Engineer: The target is an addiction module protein from Gammaproteobacteria, possibly just one domain of it, with this sequence: MKTLENYPIVELKLIYHLLSAQVPLHPELIESELLRDIQSCLLHQAMIEGIEVSTHEAWTEWLIRK

The starting nanobody, numbered sequentially along its chain, is: QVQLQESGGGLVQAGDSLRLSCAASGRTFSIFKVGWFRQAPGKEREFVAGIVLFFGMTHYADFVKGRFTISRDNVKNTVYLQMNSLKPEDTAVYYCAASPLFGRLTDPEAYDYWGQGTQVTVSS

Here is the predicted structure of the unmutated complex.
């Protein structure tokens, strides 16, 4: 069974970015365990890369960066 | 690592207002949602109000009925709970909680960081 950590980070970033943008239209996404797990994986990856994620803007910039 | 500190509690009369503050310090950029919970003596901790900071979306417990308002000041890394028309049954220790992650706003288990609490006492 493949874990989230085994998928390409670029794919996880894209999926997270696109789905999180839909939250205002689909508020039930706030409760999504899948989005929570993807988010957690991405936060961990940003830490591994030594990215100083100090603001919401910095987080968003990292998400859209290839 | 995030630290939360509540303030603004105190003793007031029924009908009065109070504004609680939840000041965040440490790695605050990762805070995604904030919730206010309360616990009266001999009772379980219960959800009061929550906000998803990223989207500005708010949710309130049914007993609030428009009396309380949750808000934020991103410059100060502070979330507020404005409590109007206070009743004796609002007497409790109020806790703020925060998490970097998606999750149900009303569920205490969805929050990773907790403040130490601030006492609100409403006398008749």
């Amino acid at each position: 069974m493949k874990t989230l950590e085994n998928y390409p980070i670029v794919e996880l970033k894209l999926i997270y970015h696109l789905l999180s943008a839909q939250v205002p239209l689909h508020p039930e996404l706030i409760e999504s365990e899948l989005l929570r797990d993807i988010q957690s994986c991405l936060l961990h990856q940003a830490m591994i890369e030594g990215i100083e994620v100090s603001t919401h803007e910095a987080w968003t910039e990292w998400l859209i960066r290839k | 690592q995030v630290q939360l500190q509540e303030s603004g509690g105190g003793l007031v009369q029924a009908g009065d207002s109070l504004r609680l503050s939840c000041a965040a310090s440490g790695r605050t950029f990762s805070i995604f949602k904030v919730g206010w919970f309360r616990q009266a003596p001999g009772k379980e901790r219960e959800f009061v109000a929550g906000i998803v900071l990223f989207f500005g979306m708010t949710h309130y417990a049914d007993f609030v009925k428009g009396r309380f308002t949750i808000s934020r000041d991103n410059v100060k890394n502070t979330v507020y709970l404005q409590m109007n028309s206070l009743k004796p049954e609002d007497t409790a220790v109020y806790y703020c909680a925060a998490s970097p992650l998606f999750g149900r706003l009303t569920d205490p288990e969805a929050y990773d960081y907790w403040g130490q609490g601030t006492q609100v006492t409403v006398s008749s």

Analyst: None of these binders has been made or tested, so every structure and binding effect here is a prediction.

Engineer: The first round is F55L, in the binder's CDR2. What happens?

Analyst: It is predicted to bind worse. Binder F55 rests against target S20, V23, P24 and I30, a largely nonpolar helical patch. Leucine is also hydrophobic, but may cover that patch less well than a broad ring. The variant has no reliable modelled pose, so its contacts are unknown.

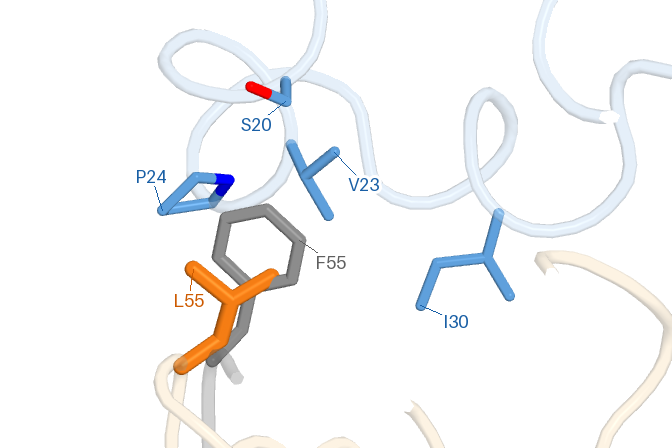
F55L beside target S20, V23, P24 and I30, with the old side chain gray, the new one orange and target residues blue. Throughout, dashed lines are the polar contacts of just the one model drawn; the text follows the consensus of the predictions, so the two can differ.

Engineer: What about F32L/L101R/F102W, spanning CDR1 and CDR3?

Analyst: Predicted binding is worse, and the variant cannot be placed with confidence. In the parent sequence, F32 touches target I30, and L101 lies along target R36, Q39 and S40. Binder F102 nestles among target Y16, V23, L29, I30, L35, R36 and Q39. Tryptophan might crowd that pocket, and arginine at 101 might repel target R36, but the effects cannot be separated.

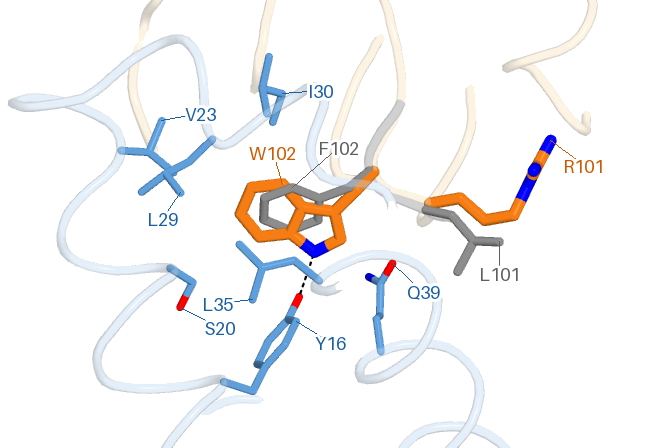
F102W and L101R near target Y16, V23, L29, I30, L35 and Q39.

Engineer: And F32Y/F102V/R104N?

Analyst: This one is predicted to bind far worse, with no dependable pose. Valine probably fills little of the pocket around binder F102, while asparagine gives up the salt bridge from binder R104, in CDR3, to target E31. Tyrosine also adds a hydroxyl to the ring beside target I30. Any of these could contribute.

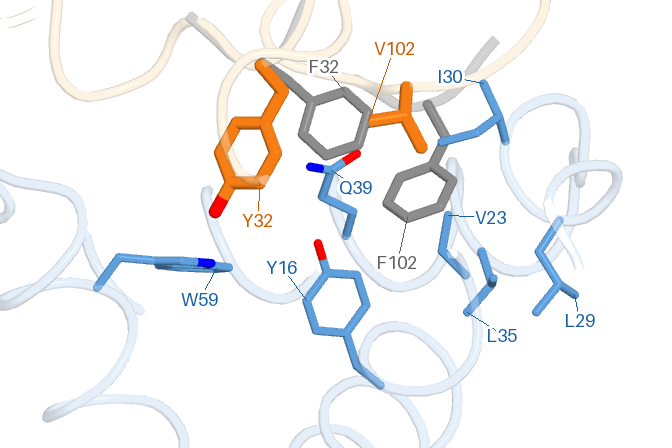
F102V and F32Y, laid onto the parent's pose, near target Y16, I30, L35, Q39 and W59.

Engineer: How does R104F fare alone?

Analyst: It is predicted to bind worse. Binder R104 both leans on target E31 and pairs with its negative charge. Phenylalanine offers bulk without charge, so losing the salt bridge is a likely cause, although the new pose is unresolved.

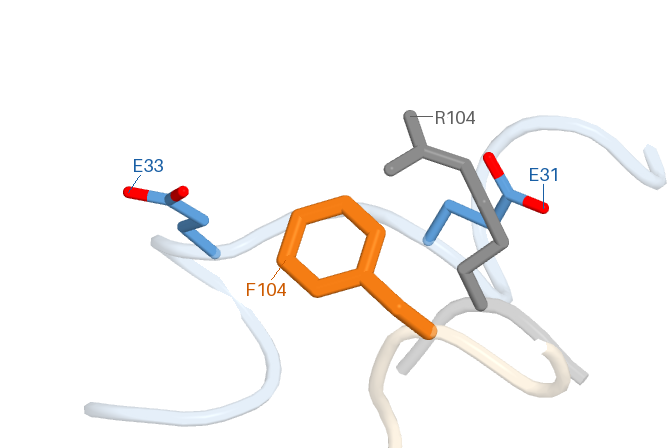
R104F beside target E31 and E33.

Engineer: Next is K33S, in CDR1.

Analyst: The prediction is worse binding, with no trustworthy placement. Binder K33 has no consistent contact with the target in the parent sequence, so the contacts don't explain this result.

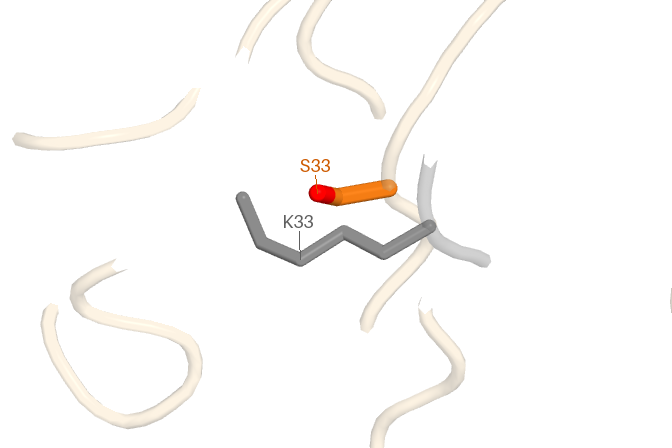
K33S, with no target residue near enough to be drawn.

Engineer: What does P100G/G103A/R104F do to CDR3?

Analyst: It is predicted to bind worse, and its pose is uncertain. The backbone of binder P100 hydrogen-bonds to target Q39, and that of G103 to the backbone of target I30. Replacing a rigid proline and a flexible glycine could disturb both bonds. However, R104F is already unfavorable alone, so the other substitutions cannot be judged.

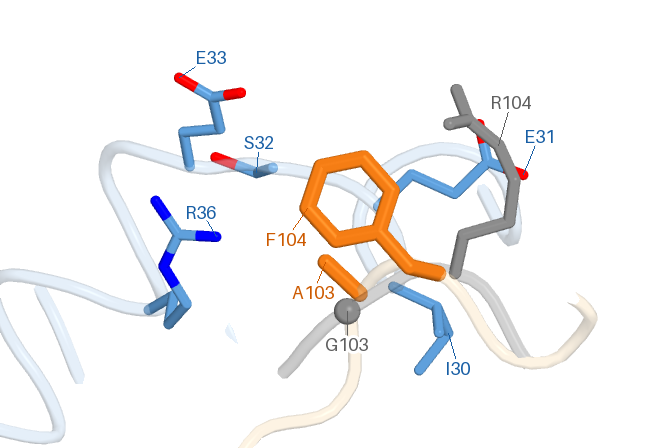
R104F and G103A, laid onto the parent's pose, near target I30, E31, S32, E33 and R36.

Engineer: How about R27V, in CDR1?

Analyst: R27V is predicted to bind better and becomes the parent sequence. The arginine has no lasting target contact, and the valine only grazes target S54. Nearby, binder F29 leaves target S54 and reaches L43, while binder S30 gains a backbone-to-backbone hydrogen bond with target V53. The benefit may therefore be indirect, with a small branched residue letting CDR1 settle against the target's loop.

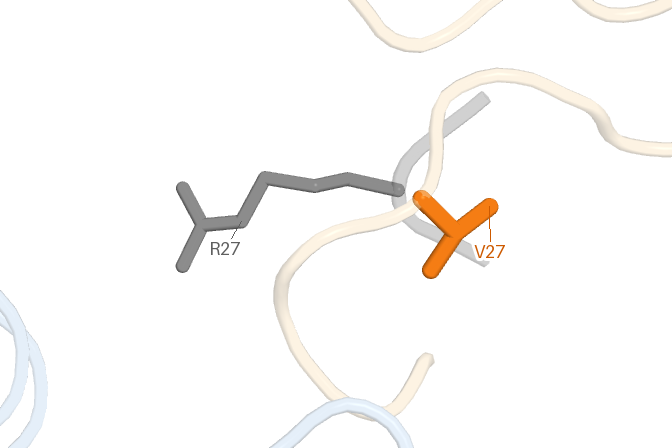
R27V, with no target residue within drawing range.

Engineer: From there, what follows from V27T/F29N/L101S?

Analyst: Far worse binding is predicted, and no clear pose emerges. All three substitutions make nonpolar side chains polar. Binder V27 makes only light contact, but F29 covers target L43 and V53, and L101 lies against the helix bearing target R36. Lost hydrophobic contact is a plausible shared cause.

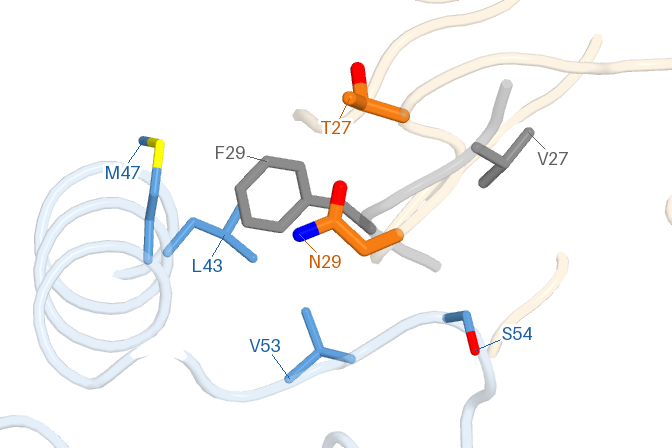
F29N and V27T near target L43, M47, V53 and S54.

Engineer: And F102L by itself?

Analyst: It is predicted to bind worse. Leucine still touches target L35 and Q39, and its backbone bonds to Q39 and now R36, but it no longer reaches target Y16, V23, L29 or I30. CDR1 also loses its contacts with target L43 and V53. New ones with target S54 and H56, and between binder M57 and target I30, apparently don't compensate. The pocket seems to need the reach of phenylalanine.

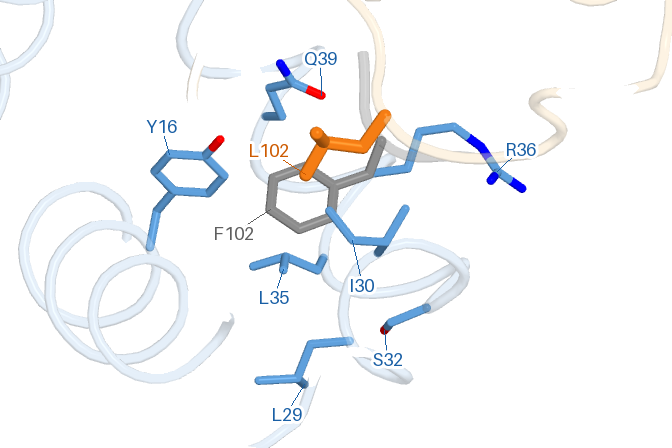
F102L among target Y16, L29, I30, L35, R36 and Q39.

Engineer: What is the outcome of F55W/R104N?

Analyst: The pair is predicted to bind far worse. Tryptophan keeps the contacts with target S20, V23 and P24, reaches I30 and hydrogen-bonds to the backbone of S20. Asparagine trades the salt bridge and side-chain contact with target E31 for a backbone hydrogen bond. CDR1 again slips off target L43 and V53, while gaining contacts along S54 to H56. The lost charge pair would fit the R104F result, but neither substitution is isolated.

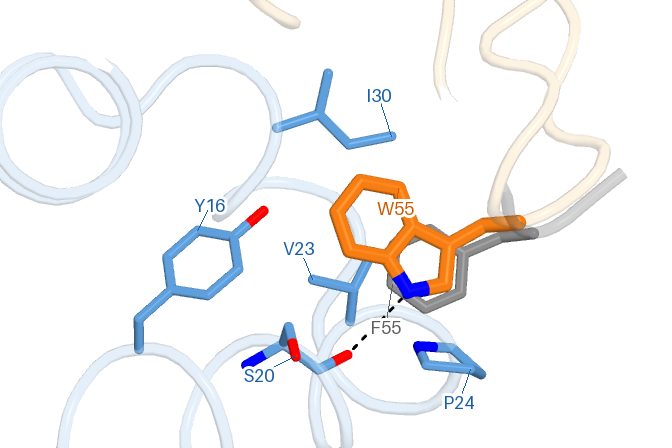
F55W beside target Y16, S20, V23, P24 and I30.

Engineer: Now L53G/G103T, in CDR2 and CDR3.

Analyst: Predicted binding is far worse, without a credible pose. Binder L53 only brushes target H56, though glycine could loosen its loop. At binder 103, a branched threonine may hinder the close backbone approach to target I30. Either could be responsible.

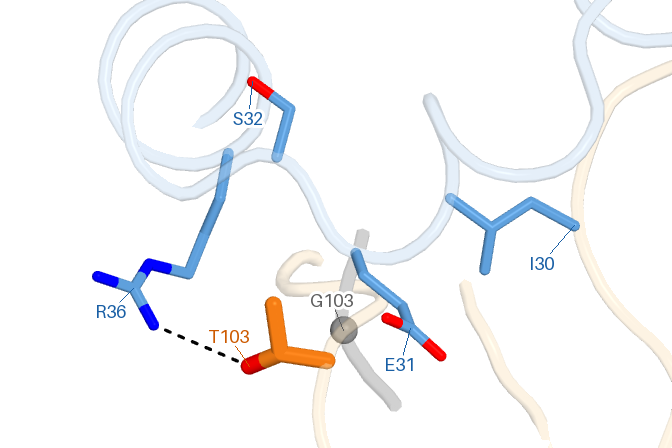
G103T near target I30, E31, S32 and R36.

Engineer: What comes of F29E/F102E/R104E?

Analyst: It is predicted to bind far worse and cannot be positioned reliably. In the parent's arrangement, binder 29 would put a charge against target L43 and V53, binder 102 would bury another in the hydrophobic pocket, and binder 104 would face target E31 with a like charge. Each could be costly.

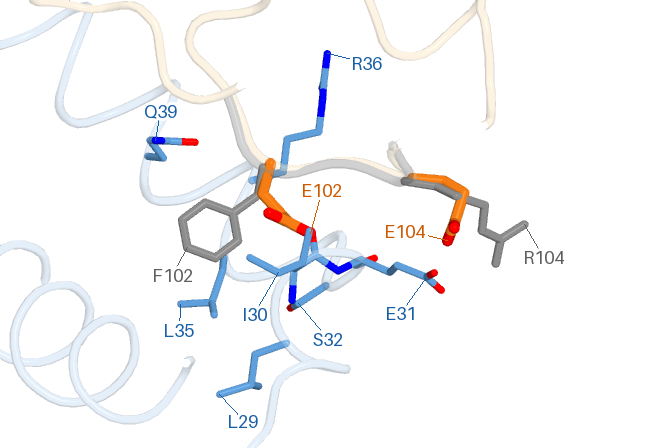
F102E and R104E, laid onto the parent's pose, near target L29, I30, E31, L35 and R36.

Engineer: And S30Y/I31L/R104Y?

Analyst: The prediction is far worse binding, with the pose undetermined. Binder S30 sits against target T55 while bonding to the V53 backbone, so tyrosine may be too bulky there. Binder I31 only skims target H56, giving little basis for judging leucine. Tyrosine at 104 also removes the charge that pairs with target E31.

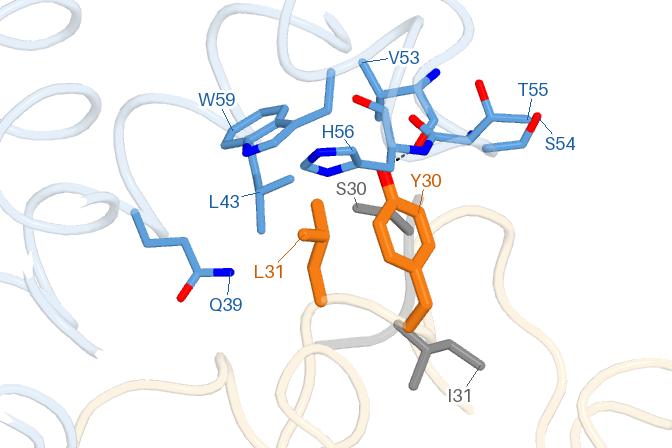
S30Y and I31L near target V53, S54, T55, H56 and W59.

Engineer: How does F32M/G103N/R104L compare?

Analyst: It is predicted to bind far worse than the parent sequence, with no settled pose. Binder F32 and G103 both meet target I30, through the ring and the backbone respectively, and both change here. Leucine also cannot form a salt bridge with target E31. The individual costs remain unknown.

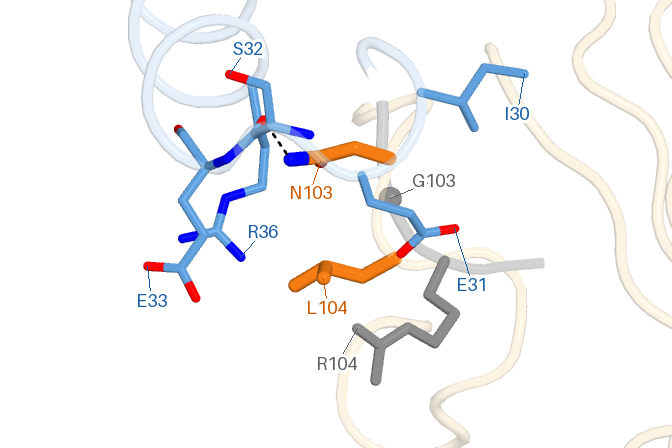
G103N and R104L near target I30, E31, S32, E33 and R36.

Engineer: What about F29V/F54Y, in CDR1 and CDR2?

Analyst: This pair is predicted to bind better and is carried forward. Valine keeps the contacts with target L43 and V53, so a ring seems unnecessary at binder 29. Tyrosine likewise stays against target H56 and W59. Binder M57 gains target P24 and binder F102 gains S20, while binder F32 eases off target I30 and binder L101 leaves S40. These small shifts don't clearly explain the gain or credit either substitution.

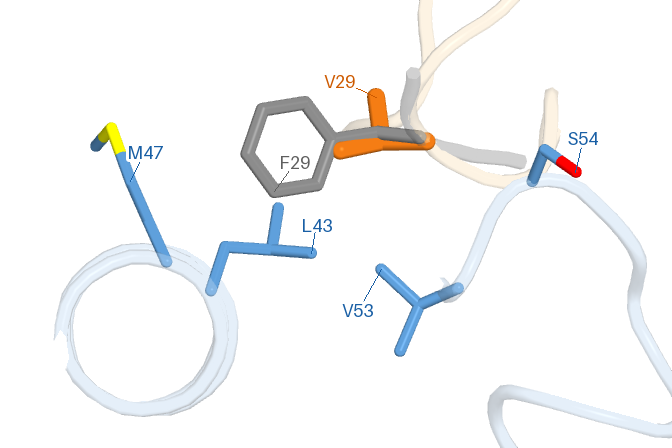
F29V beside target L43, M47, V53 and S54.

Engineer: On that parent, what does F32I/L101G/R104K give?

Analyst: Far worse predicted binding, and no convincing pose. Binder F32 now has little contact with target I30, but glycine removes the side chain lying along target R36 and Q39. Lysine keeps the positive charge, though it may not match arginine's reach to target E31. This round cannot show whether lysine alone would serve.

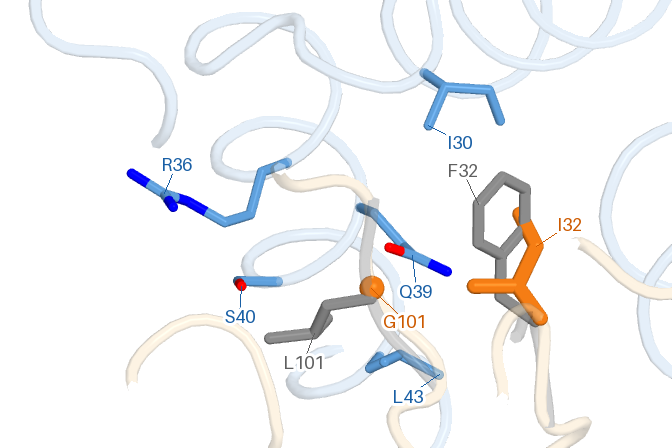
L101G and F32I near target I30, R36, Q39, S40 and L43.

Engineer: Next is V29Y/Y54E/A110K, a substitution in each CDR.

Analyst: It is predicted to bind better and becomes the parent sequence. Tyrosine still covers target L43 and V53, and glutamate stays against target H56 but loses W59. Binder A110 has no persistent contact, whereas lysine forms a salt bridge with target E33. Binder P100 also reaches target L43, and the backbone of binder F102 bonds to target R36. These gains may outweigh having binder K110 and K33 near the like charge of R36, though no substitution earns the credit alone.

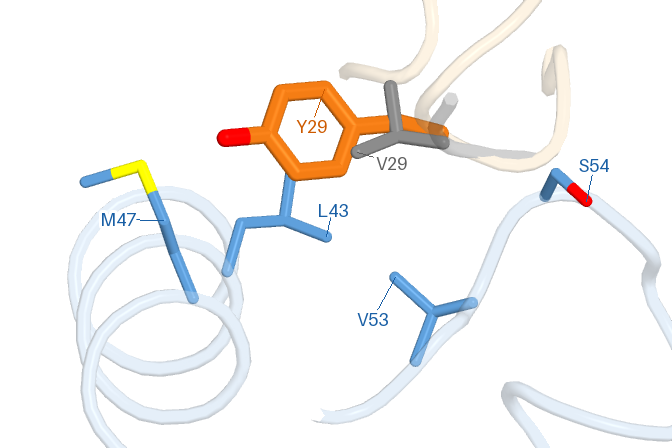
V29Y beside target L43, M47, V53 and S54.

Engineer: And L101Q/F102S/K110E, all in CDR3?

Analyst: That is predicted to bind far worse, with no reliable placement. Serine would leave the hydrophobic pocket largely empty, and glutamine makes the contact with target R36 and Q39 more polar. Glutamate at binder 110 might suit target R36, but would repel its former partner, E33.

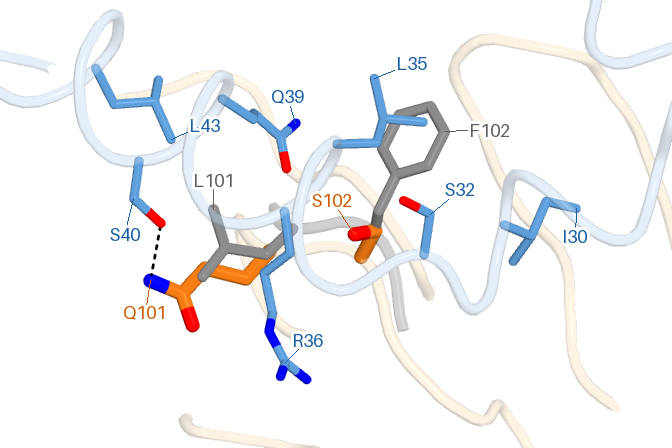
F102S and L101Q near target I30, L35, R36, Q39, S40 and L43.

Engineer: Which design comes out best overall?

Analyst: The one carrying R27V/F29Y/F54E/A110K. It is predicted to bind far better than the start, with moderate confidence in its modelled interface. Its sequence is: QVQLQESGGGLVQAGDSLRLSCAASGVTYSIFKVGWFRQAPGKEREFVAGIVLEFGMTHYADFVKGRFTISRDNVKNTVYLQMNSLKPEDTAVYYCAASPLFGRLTDPEKYDYWGQGTQVTVSS

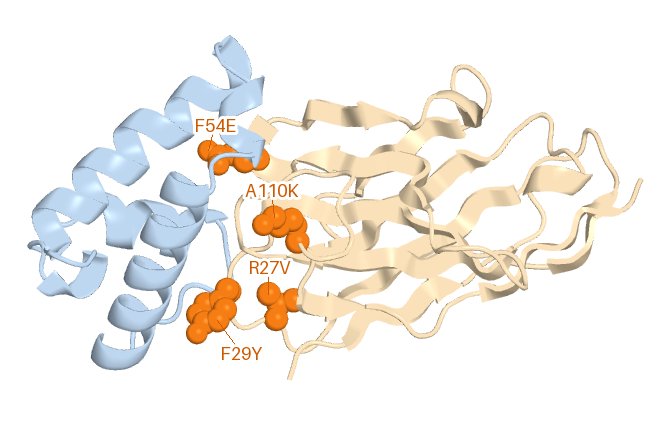
The final complex, with the target pale blue, the binder pale orange and side chains that differ from the start as orange spheres.

Engineer: So what does this target want from a binder?

Analyst: The predictions favor a CDR3 with phenylalanine at 102, filling the pocket lined by target Y16, V23, L29, I30 and L35, and arginine at 104, pairing with target E31. They favor keeping binder P100, L101 and G103 against target Q39, R36 and I30, though those positions change only in combinations. Lysine at binder 110 may add a useful salt bridge with target E33.

In CDR2, phenylalanine is preferred to leucine at 55, over target V23 and P24, while 54 accepts either a ring or glutamate. In CDR1, the predictions favor valine at 27, lysine at 33 for reasons that remain unclear, and a side chain with nonpolar surface at 29, large or small, against target L43 and V53. They argue against shrinking binder 102 or making it polar, removing the positive charge at 104, and probably crowding the backbone contacts at 30 and 103.